Mutating a nanobody against MJ0754

The starting design is a nanobody that sits with all three binding loops (CDR1, CDR2 and CDR3) against helices and a nearby loop of MJ0754, an uncharacterized protein from Methanocaldococcus jannaschii. All structures and effects described here are computed, and none has been confirmed by experiment.

Target: MLEYISSLPKQPISEEEKEGLIEMREEEKLARDVYLTLYNKWKLQIFKNIAESEQTHMDAVKYLLEKYNIPDPVKNDSIGVFSNPKFEELYKKLVEKGDKSEVDALKVGATIEDLDIADLEKWINKTDNEDIKFVYENLMKGSRNHMRAFVRMLNNYGSNYTPQYISKEEYEEIISSSTERGMNR

Starting design: QLQLQESGPGLVKPSETLSLTCTVSGGYINSRAAYWGWIRQPPGKGLEWIGHIGFTESTEYNPSLENRVTISVDTSKNQFSLKLSSVTAADTAVYYCARLGLFDKEIDHRGQGTLVTVSS

This is the structural model for those sequences.
């Protein structure tokens, strides 16, 4: 991933595009940190596996921050530490909910991936830069696969998930399709 | 501290539109961790959920009211609003704005309420 991103042109970047990268850097950390917290509580392998994927997503966004000379908002990589207070608030709410049961933890996972897709769709529509679009598209593909995994596991527990951020139509399209493989080119 | 304050006319004529605004202070209306809702209490009756709006501005309305209700957000003013069209005397109630929890939509903060009377 990083090698391919480095081959793409460095295009002019707007202040709004910088805001998107800063936000997504901490939003991917939010996902990683929640999944690591819930893995420590419940020992469900899905949380460890997806936390590793979120670290890869964090690293891709960090590469773009460096490429565009944007200060990294992650000054402290510790679990639950954020520069943006809105992510700190969300982390606390999500881990509180996910601490109640395994079903609740899986619903928290689906909620995070739901939010990631919604925010990535917003930011993709606000950039023409090939490298930023490529990274956001790959993060969104990863989030769709993660959502499928959480929802399947919820179904195995006899439970379900109702989308909170993306539309019901988009949610149904995601969960009715198979796992997406490979990188976008 | 988070505070919610309803504002708007206390008297509305039948067939007109009831319009209320909720001003949020001590917190962010554009929060991924909350929904923002309107509830009402008709005289001598229990609370009735009207609807809510979430972070992506998606709305959900009480099916009995959905054809008459619009909830919207103005993030620049840290406010959200209710419009209820074609009112009748049955819409006389104390109206509350509320912050709702992310998962179960339970009320975690509520305004003082404002009485709206529908009368000629």
């Amino acid at each position: 991933m990083l090698e391919y991103i480095s081959s793409l042109p460095k295009q002019p970047i707007s202040e709004e595009e910088k805001e998107g990268l800063i936000e997504m850097r901490e939003e991917e950390k939010l996902a990683r940190d929640v999944y690591l917290t819930l893995y420590n509580k419940w020992k469900l392998q899905i949380f460890k596996n997806i936390a590793e994927s979120e670290q890869t997503h964090m690293d891709a966004v960090k590469y773009l921050l460096e490429k565009y000379n944007i200060p990294d908002p992650v000054k402290n990589d510790s679990i639950g530490v954020f520069s943006n207070p809105k992510f700190e608030e969300l982390y606390k709410k999500l881990v509180e909910k996910g601490d109640k049961s395994e079903v609740d933890a899986l619903k928290v996972g689906a909620t995070i991936e739901d939010l990631d897709i919604a925010d990535l769709e917003k930011w993709i529509n606000k950039t023409d830069n090939e490298d930023i679009k490529f990274v956001y598209e790959n993060l969104m593909k990863g989030s769709r696969n993660h959502m499928r995994a959480f929802v399947r596991m919820l179904n195995n527990y006899g439970s379900n998930y109702t989308p909170q951020y993306i539309s019901k139509e988009e949610y149904e399209e995601i969960i009715s399709s198979s796992t997406e493989r490979g990188m976008n080119r | 501290q988070l505070q919610l304050q309803e504002s708007g006319p206390g008297l509305v004529k039948p067939s007109e539109t009831l319009s209320l605004t909720c001003t949020v202070s001590g917190g962010y209306i554009n929060s991924r961790a909350a929904y923002w809702g309107w509830i009402r209490q008709p005289p001598g009756k229990g609370l009735e959920w009207i609807g809510h709006i979430g972070f992506t501005e998606s709305t959900e309305y009480n099916p009995s009211l959905e054809n008459r209700v619009t909830i919207s957000v103005d993030t620049s003013k840290n406010q959200f609003s209710l419009k209820l069209s074609s009112v009748t005397a049955a819409d006389t109630a104390v109206y509350y704005c509320a912050r709702l929890g992310l998962f179960d939509k339970e009320i975690d903060h509520r305004g003082q309420g404002t009485l709206v009377t529908v009368s000629s």

Residues are numbered sequentially along each chain, without an antibody scheme. In CDR1, the binder's Arg32 reaches the target's acidic Glu23, Glu27 and Asp119. In CDR2, Phe55 and Thr56 lie against target Tyr165, while Phe103 in CDR3 covers a largely nonpolar helical patch. Each mutant alters the running best, initially the starting design, and is compared with it.

Binder Arg32 forms salt bridges with those acidic residues and rests against target Phe87, Leu90 and Leu115. Does methionine in place of Arg32 improve binding?

Prediction: No, binding is far worse. The nanobody adopts a different pose, with Met32 only grazing target Ser6. A neutral side chain probably cannot anchor CDR1 at the acidic cluster.

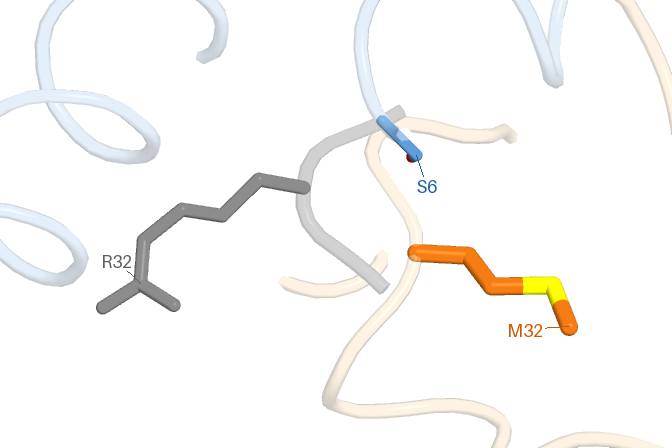
Methionine (orange) in place of Arg32 (gray), with target Ser6 (blue) and the old binder overlaid on the new pose. Only one of the repeated predictions is pictured each time, with dashes for its possible hydrogen bonds; the text follows the consensus of the predictions, so the two can differ.

Binder Phe55 lies against target Leu115 and Tyr165. Is lysine in place of Phe55 beneficial, detrimental or neutral?

Prediction: Strongly detrimental. The mutant cannot be placed reliably, so its contacts are unknown. These target side chains probably suit an aromatic ring better than a flexible, charged chain.

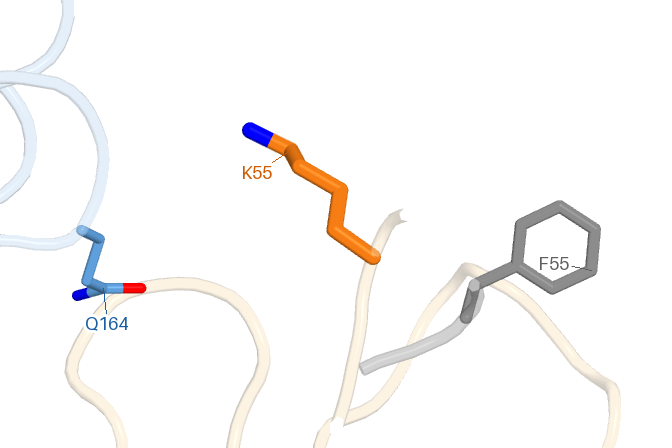
Lysine in place of Phe55, with target Gln164 and the old binder overlaid on the new pose.

In CDR1, Asn30 just brushes target Lys86. Is binding enhanced by tyrosine in place of Asn30?

Prediction: No, it is greatly diminished, and no reliable pose emerges. The ring may be too bulky here, though the faint original contact does not explain so large a loss.

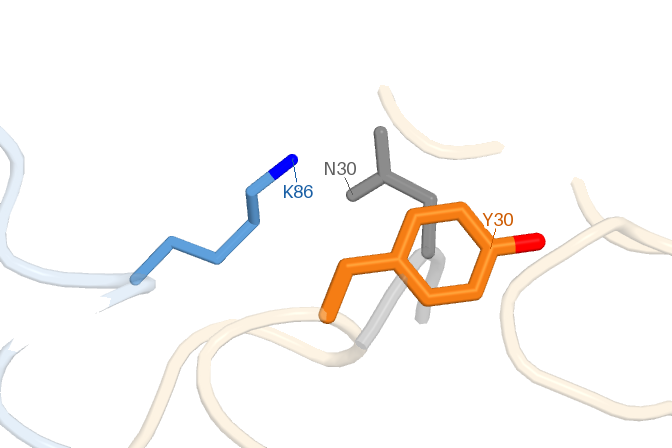
Tyrosine in place of Asn30, with target Lys86.

Binder Phe55 offers target Leu115 and Tyr165 a plain ring. Does tyrosine in place of Phe55 make the nanobody bind better?

Prediction: Yes, binding goes up, and this mutant becomes the running best. Tyr55 keeps both contacts, leans on target Asp119 and hydrogen bonds to Asp119 and Lys122. Its hydroxyl likely helps by reaching charged neighbours while the ring stays packed.

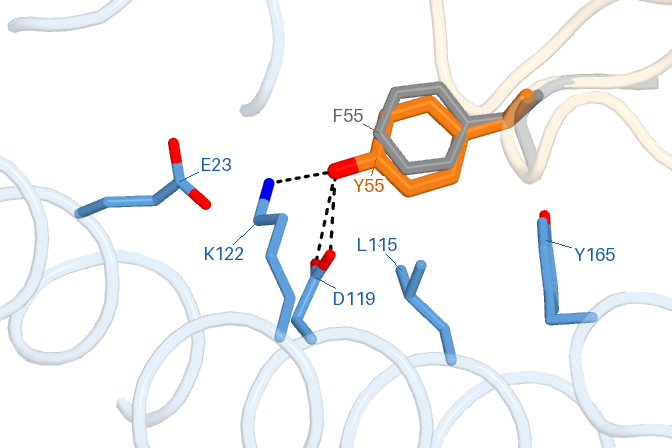
Tyrosine in place of Phe55, with target Glu23, Leu115, Asp119, Lys122 and Tyr165.

Tyr28 in CDR1 rests on target Pro85 and Lys86. Which label fits serine in place of Tyr28: beneficial, detrimental or neutral?

Prediction: Neutral, so Tyr28 stays. Ser28 hardly reaches Lys86, and binder Asn30 now bonds to that lysine through a backbone hydrogen bond instead. The ring's packing appears dispensable.

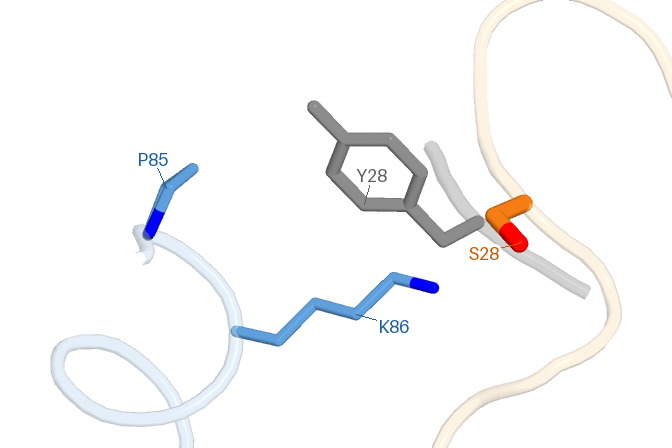
Serine in place of Tyr28, with target Pro85 and Lys86.

Lys105 in CDR3 lightly touches target Gln164. Does leucine in place of Lys105 enhance binding?

Prediction: No, binding is diminished. Leu105 finds no lasting contact, and binder Tyr35 loses a hydrogen bond to Gln164. A nonpolar side chain may unsettle this polar corner.

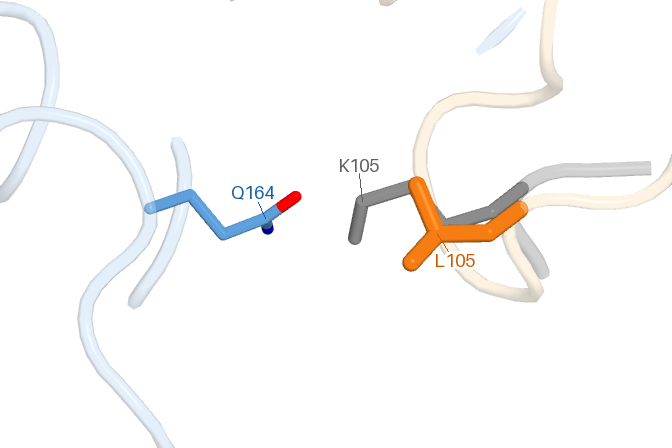
Leucine in place of Lys105, with target Gln164.

In the running best, Asn30 hydrogen bonds to target Lys86. Does glutamate in place of Asn30 improve binding?

Prediction: No, binding stays about the same, and Asn30 is kept. Glu30 forms a salt bridge with Lys86, binder Asp108 forms another with target Lys93, and binder Ala33 meets target Leu90. The new charge pairs may only repay the cost of shedding water.

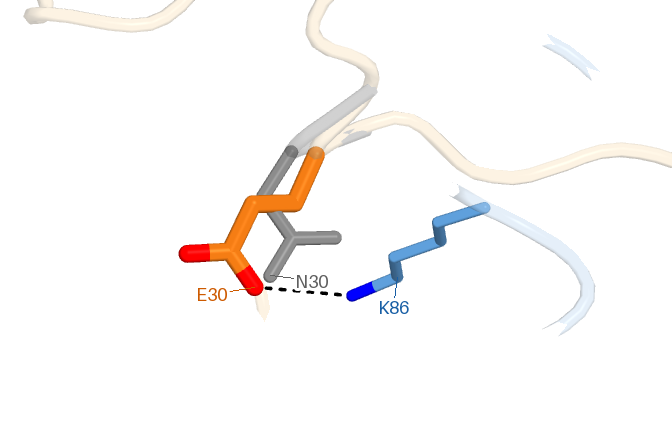
Glutamate in place of Asn30, with target Lys86.

Ala33 in CDR1 skims target Glu89, Leu90 and Lys93. Is valine in place of Ala33 beneficial, detrimental or neutral?

Prediction: Neutral, and it is not kept. Val33 fits more closely against all three, but binder Arg99 loses its salt bridge to Glu89, along with its proximity to the like-charged Lys93. Gains and losses plausibly cancel.

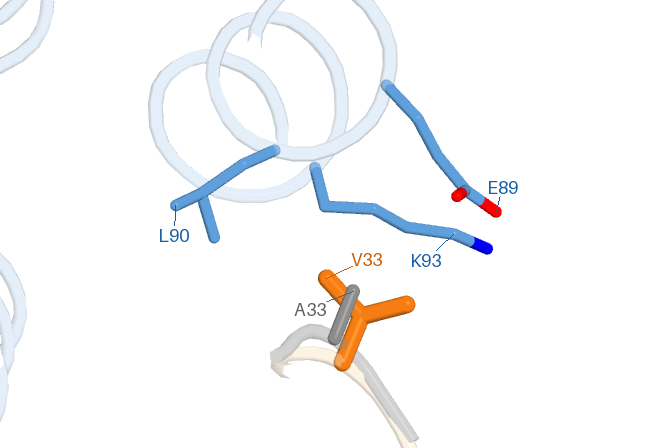
Valine in place of Ala33, with target Glu89, Leu90 and Lys93.

Besides pairing with the acidic cluster, binder Arg32 makes a backbone hydrogen bond to target Tyr165. Is binding enhanced by asparagine in place of Arg32?

Prediction: No, it is greatly diminished. Asn32 retains that bond and contact with target Leu115, but the salt bridges vanish, as do hydrogen bonds from binder Asn30 and Tyr55 to target Lys86 and Lys122, respectively. Together with the methionine mutant, this suggests a need for both reach and positive charge.

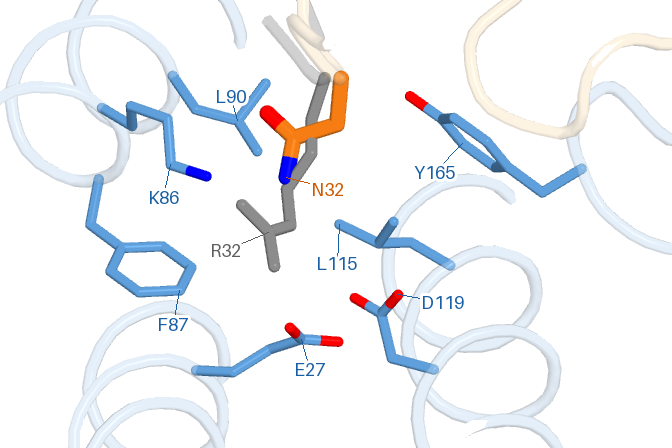
Asparagine in place of Arg32, with target Glu27, Lys86, Phe87, Leu90, Leu115, Asp119 and Tyr165.

Binder Thr56 sits against target Tyr165 and hydrogen bonds to its backbone. Does leucine in place of Thr56 give better binding?

Prediction: No, it binds worse. Leu56 merely grazes target Ala118, Asp119 and Lys122, while binder Asn30 and Tyr35 each lose a hydrogen bond. Without threonine's hydroxyl, the hold on the target loop probably loosens.

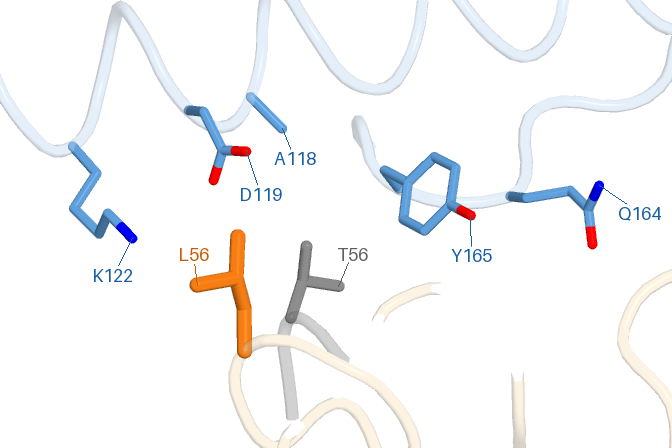
Leucine in place of Thr56, with target Ala118, Asp119, Lys122, Gln164 and Tyr165.

Binder Lys105 still only brushes target Gln164. Would you call histidine in place of Lys105 beneficial, detrimental or neutral?

Prediction: Neutral, so lysine stays. His105 makes no stable contact, while binder Phe103 gains packing against target Val108. Histidine may be tolerated better than leucine because it is polar and spares binder Tyr35's bond to Gln164.

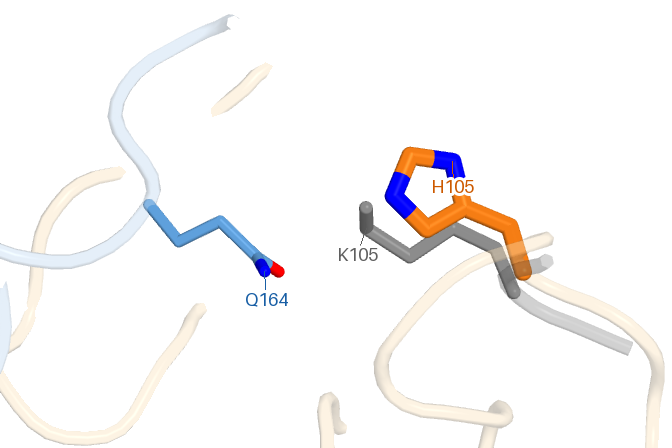
Histidine in place of Lys105, with target Gln164.

Ser58 in CDR2 scarcely reaches target Gln164. Is binding enhanced by lysine in place of Ser58?

Prediction: Yes, slightly, and Lys58 joins Tyr55 in the running best. It hydrogen bonds to the backbone of target Pro163 and Ile166, probably because the longer chain carries its amine to carbonyls beyond serine's reach.

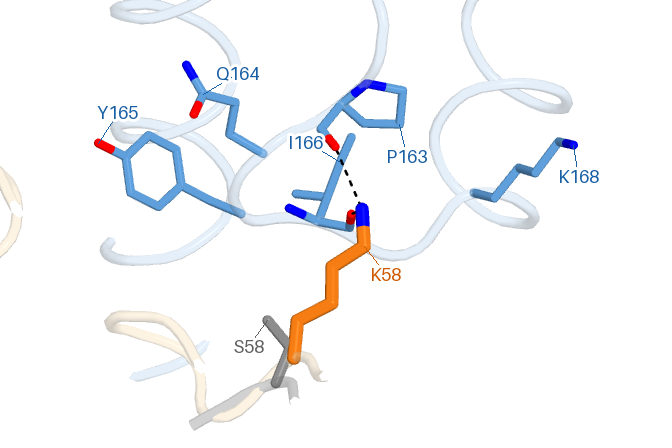
Lysine in place of Ser58, with target Pro163, Gln164, Tyr165, Ile166 and Lys168.

With Lys58 present, binder Tyr28 rests on target Lys86. Does serine in place of Tyr28 improve binding in this setting?

Prediction: No, binding stays about the same, and Tyr28 remains. Ser28 makes only glancing contact, and binder Asn30 gains a backbone hydrogen bond to Lys86, which may offset the lost packing.

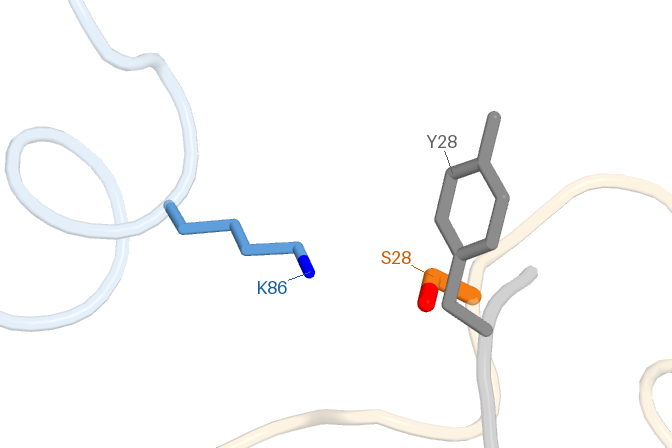
Serine in place of Tyr28, with target Lys86.

Binder Phe103 nestles among target Leu94, Lys97, Val108 and Thr111. Is serine in place of Phe103 beneficial, detrimental or neutral?

Prediction: Strongly detrimental. Ser103 keeps only Lys97. Binder Ser31 and Ala33 gain contacts, but Tyr35 and Lys58 lose hydrogen bonds to the target loop. Serine is probably too small and polar to cover this patch.

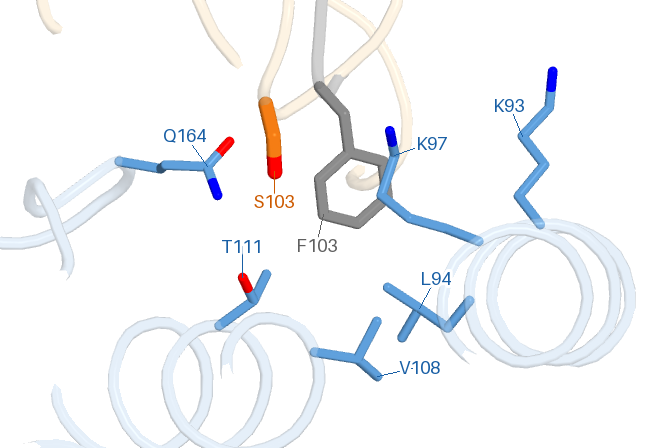
Serine in place of Phe103, with target Lys93, Leu94, Lys97, Val108, Thr111 and Gln164.

Binder Thr56 still bonds to the backbone of target Tyr165, now with binder Lys58 nearby. Does leucine in place of Thr56 enhance binding here?

Prediction: No, binding is essentially unaltered, and threonine stays. Leu56 trades Tyr165 for target Ala118. Binder Lys58 gains a bond to the backbone of target Gln164, and binder Ser31 and Ala33 engage target Glu89. Lys58 may secure the target loop enough to cushion a previously harmful mutation.

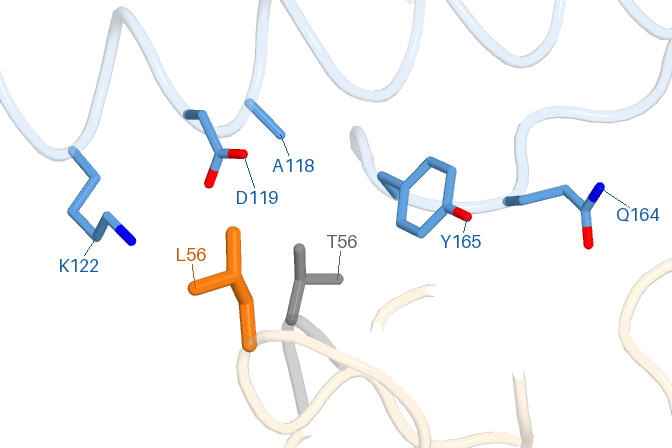
Leucine in place of Thr56, with target Ala118, Asp119, Lys122, Gln164 and Tyr165.

Gly101 in CDR3 has no consistent contact with the target. Does aspartate in place of Gly101 make the nanobody bind better?

Prediction: Yes, binding goes up, and Asp101 enters the running best. It forms a salt bridge with target Lys93, which no longer lies close to binder Arg99. Binder Tyr28 also gains contact with target Pro85, and binder Ser31 and Ala33 with target Glu89. Replacing repulsion with attraction at Lys93 is the likely benefit.

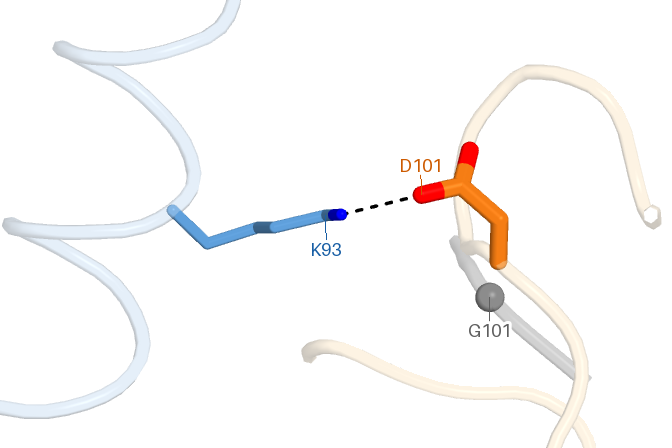
Aspartate in place of Gly101, with target Lys93.

Tyr35 in CDR1 hydrogen bonds to both the backbone and side chain of target Gln164. Which label fits isoleucine in place of Tyr35: beneficial, detrimental or neutral?

Prediction: Detrimental. Ile35 hardly meets Gln164, and the contacts just gained by binder Tyr28, Ser31 and Ala33 disappear. Isoleucine is shorter and lacks a hydroxyl, which likely accounts for the loss.

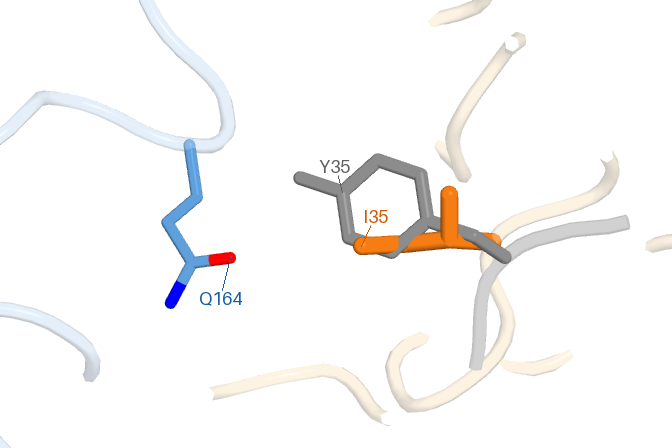
Isoleucine in place of Tyr35, with target Gln164.

The best design overall carries tyrosine in place of Phe55, lysine in place of Ser58 and aspartate in place of Gly101. Its interface is modelled with confidence, and it is predicted to bind far better than the starting design.

Final design: QLQLQESGPGLVKPSETLSLTCTVSGGYINSRAAYWGWIRQPPGKGLEWIGHIGYTEKTEYNPSLENRVTISVDTSKNQFSLKLSSVTAADTAVYYCARLDLFDKEIDHRGQGTLVTVSS

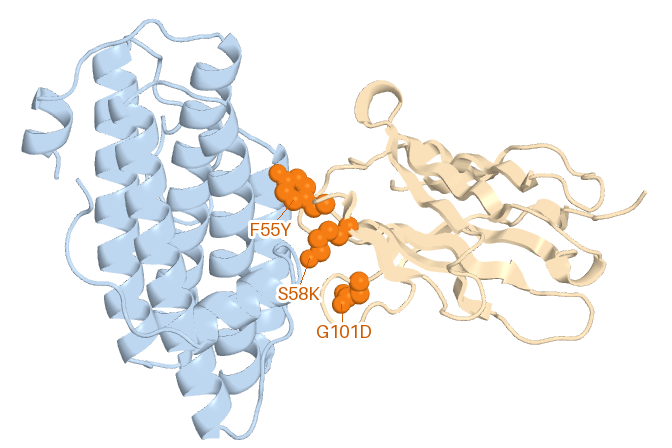
The final complex, with the target pale blue, the binder pale orange and side chains that differ from the start as orange spheres.

The predictions favor a binder with two anchors: a long, positive arginine at 32 for the target's acidic cluster, and a large nonpolar ring at 103 for the patch around target Leu94. They also favor tyrosine at 55 to combine packing with hydrogen bonding, and aspartate at 101 opposite target Lys93. The target loop around Gln164 suits hydrogen bond donors on the binder: Tyr35, Thr56 and, for a slight gain, Lys58.

Binder positions 28, 30 and 33 tolerate serine, glutamate and valine, respectively, without benefit, so an added contact need not mean a better design. The predictions argue against removing either anchor, or placing lysine at 55, a bulky ring at 30 or leucine at 105. They also discourage giving up the hydroxyl at 35, or the one at 56 when Lys58 is absent.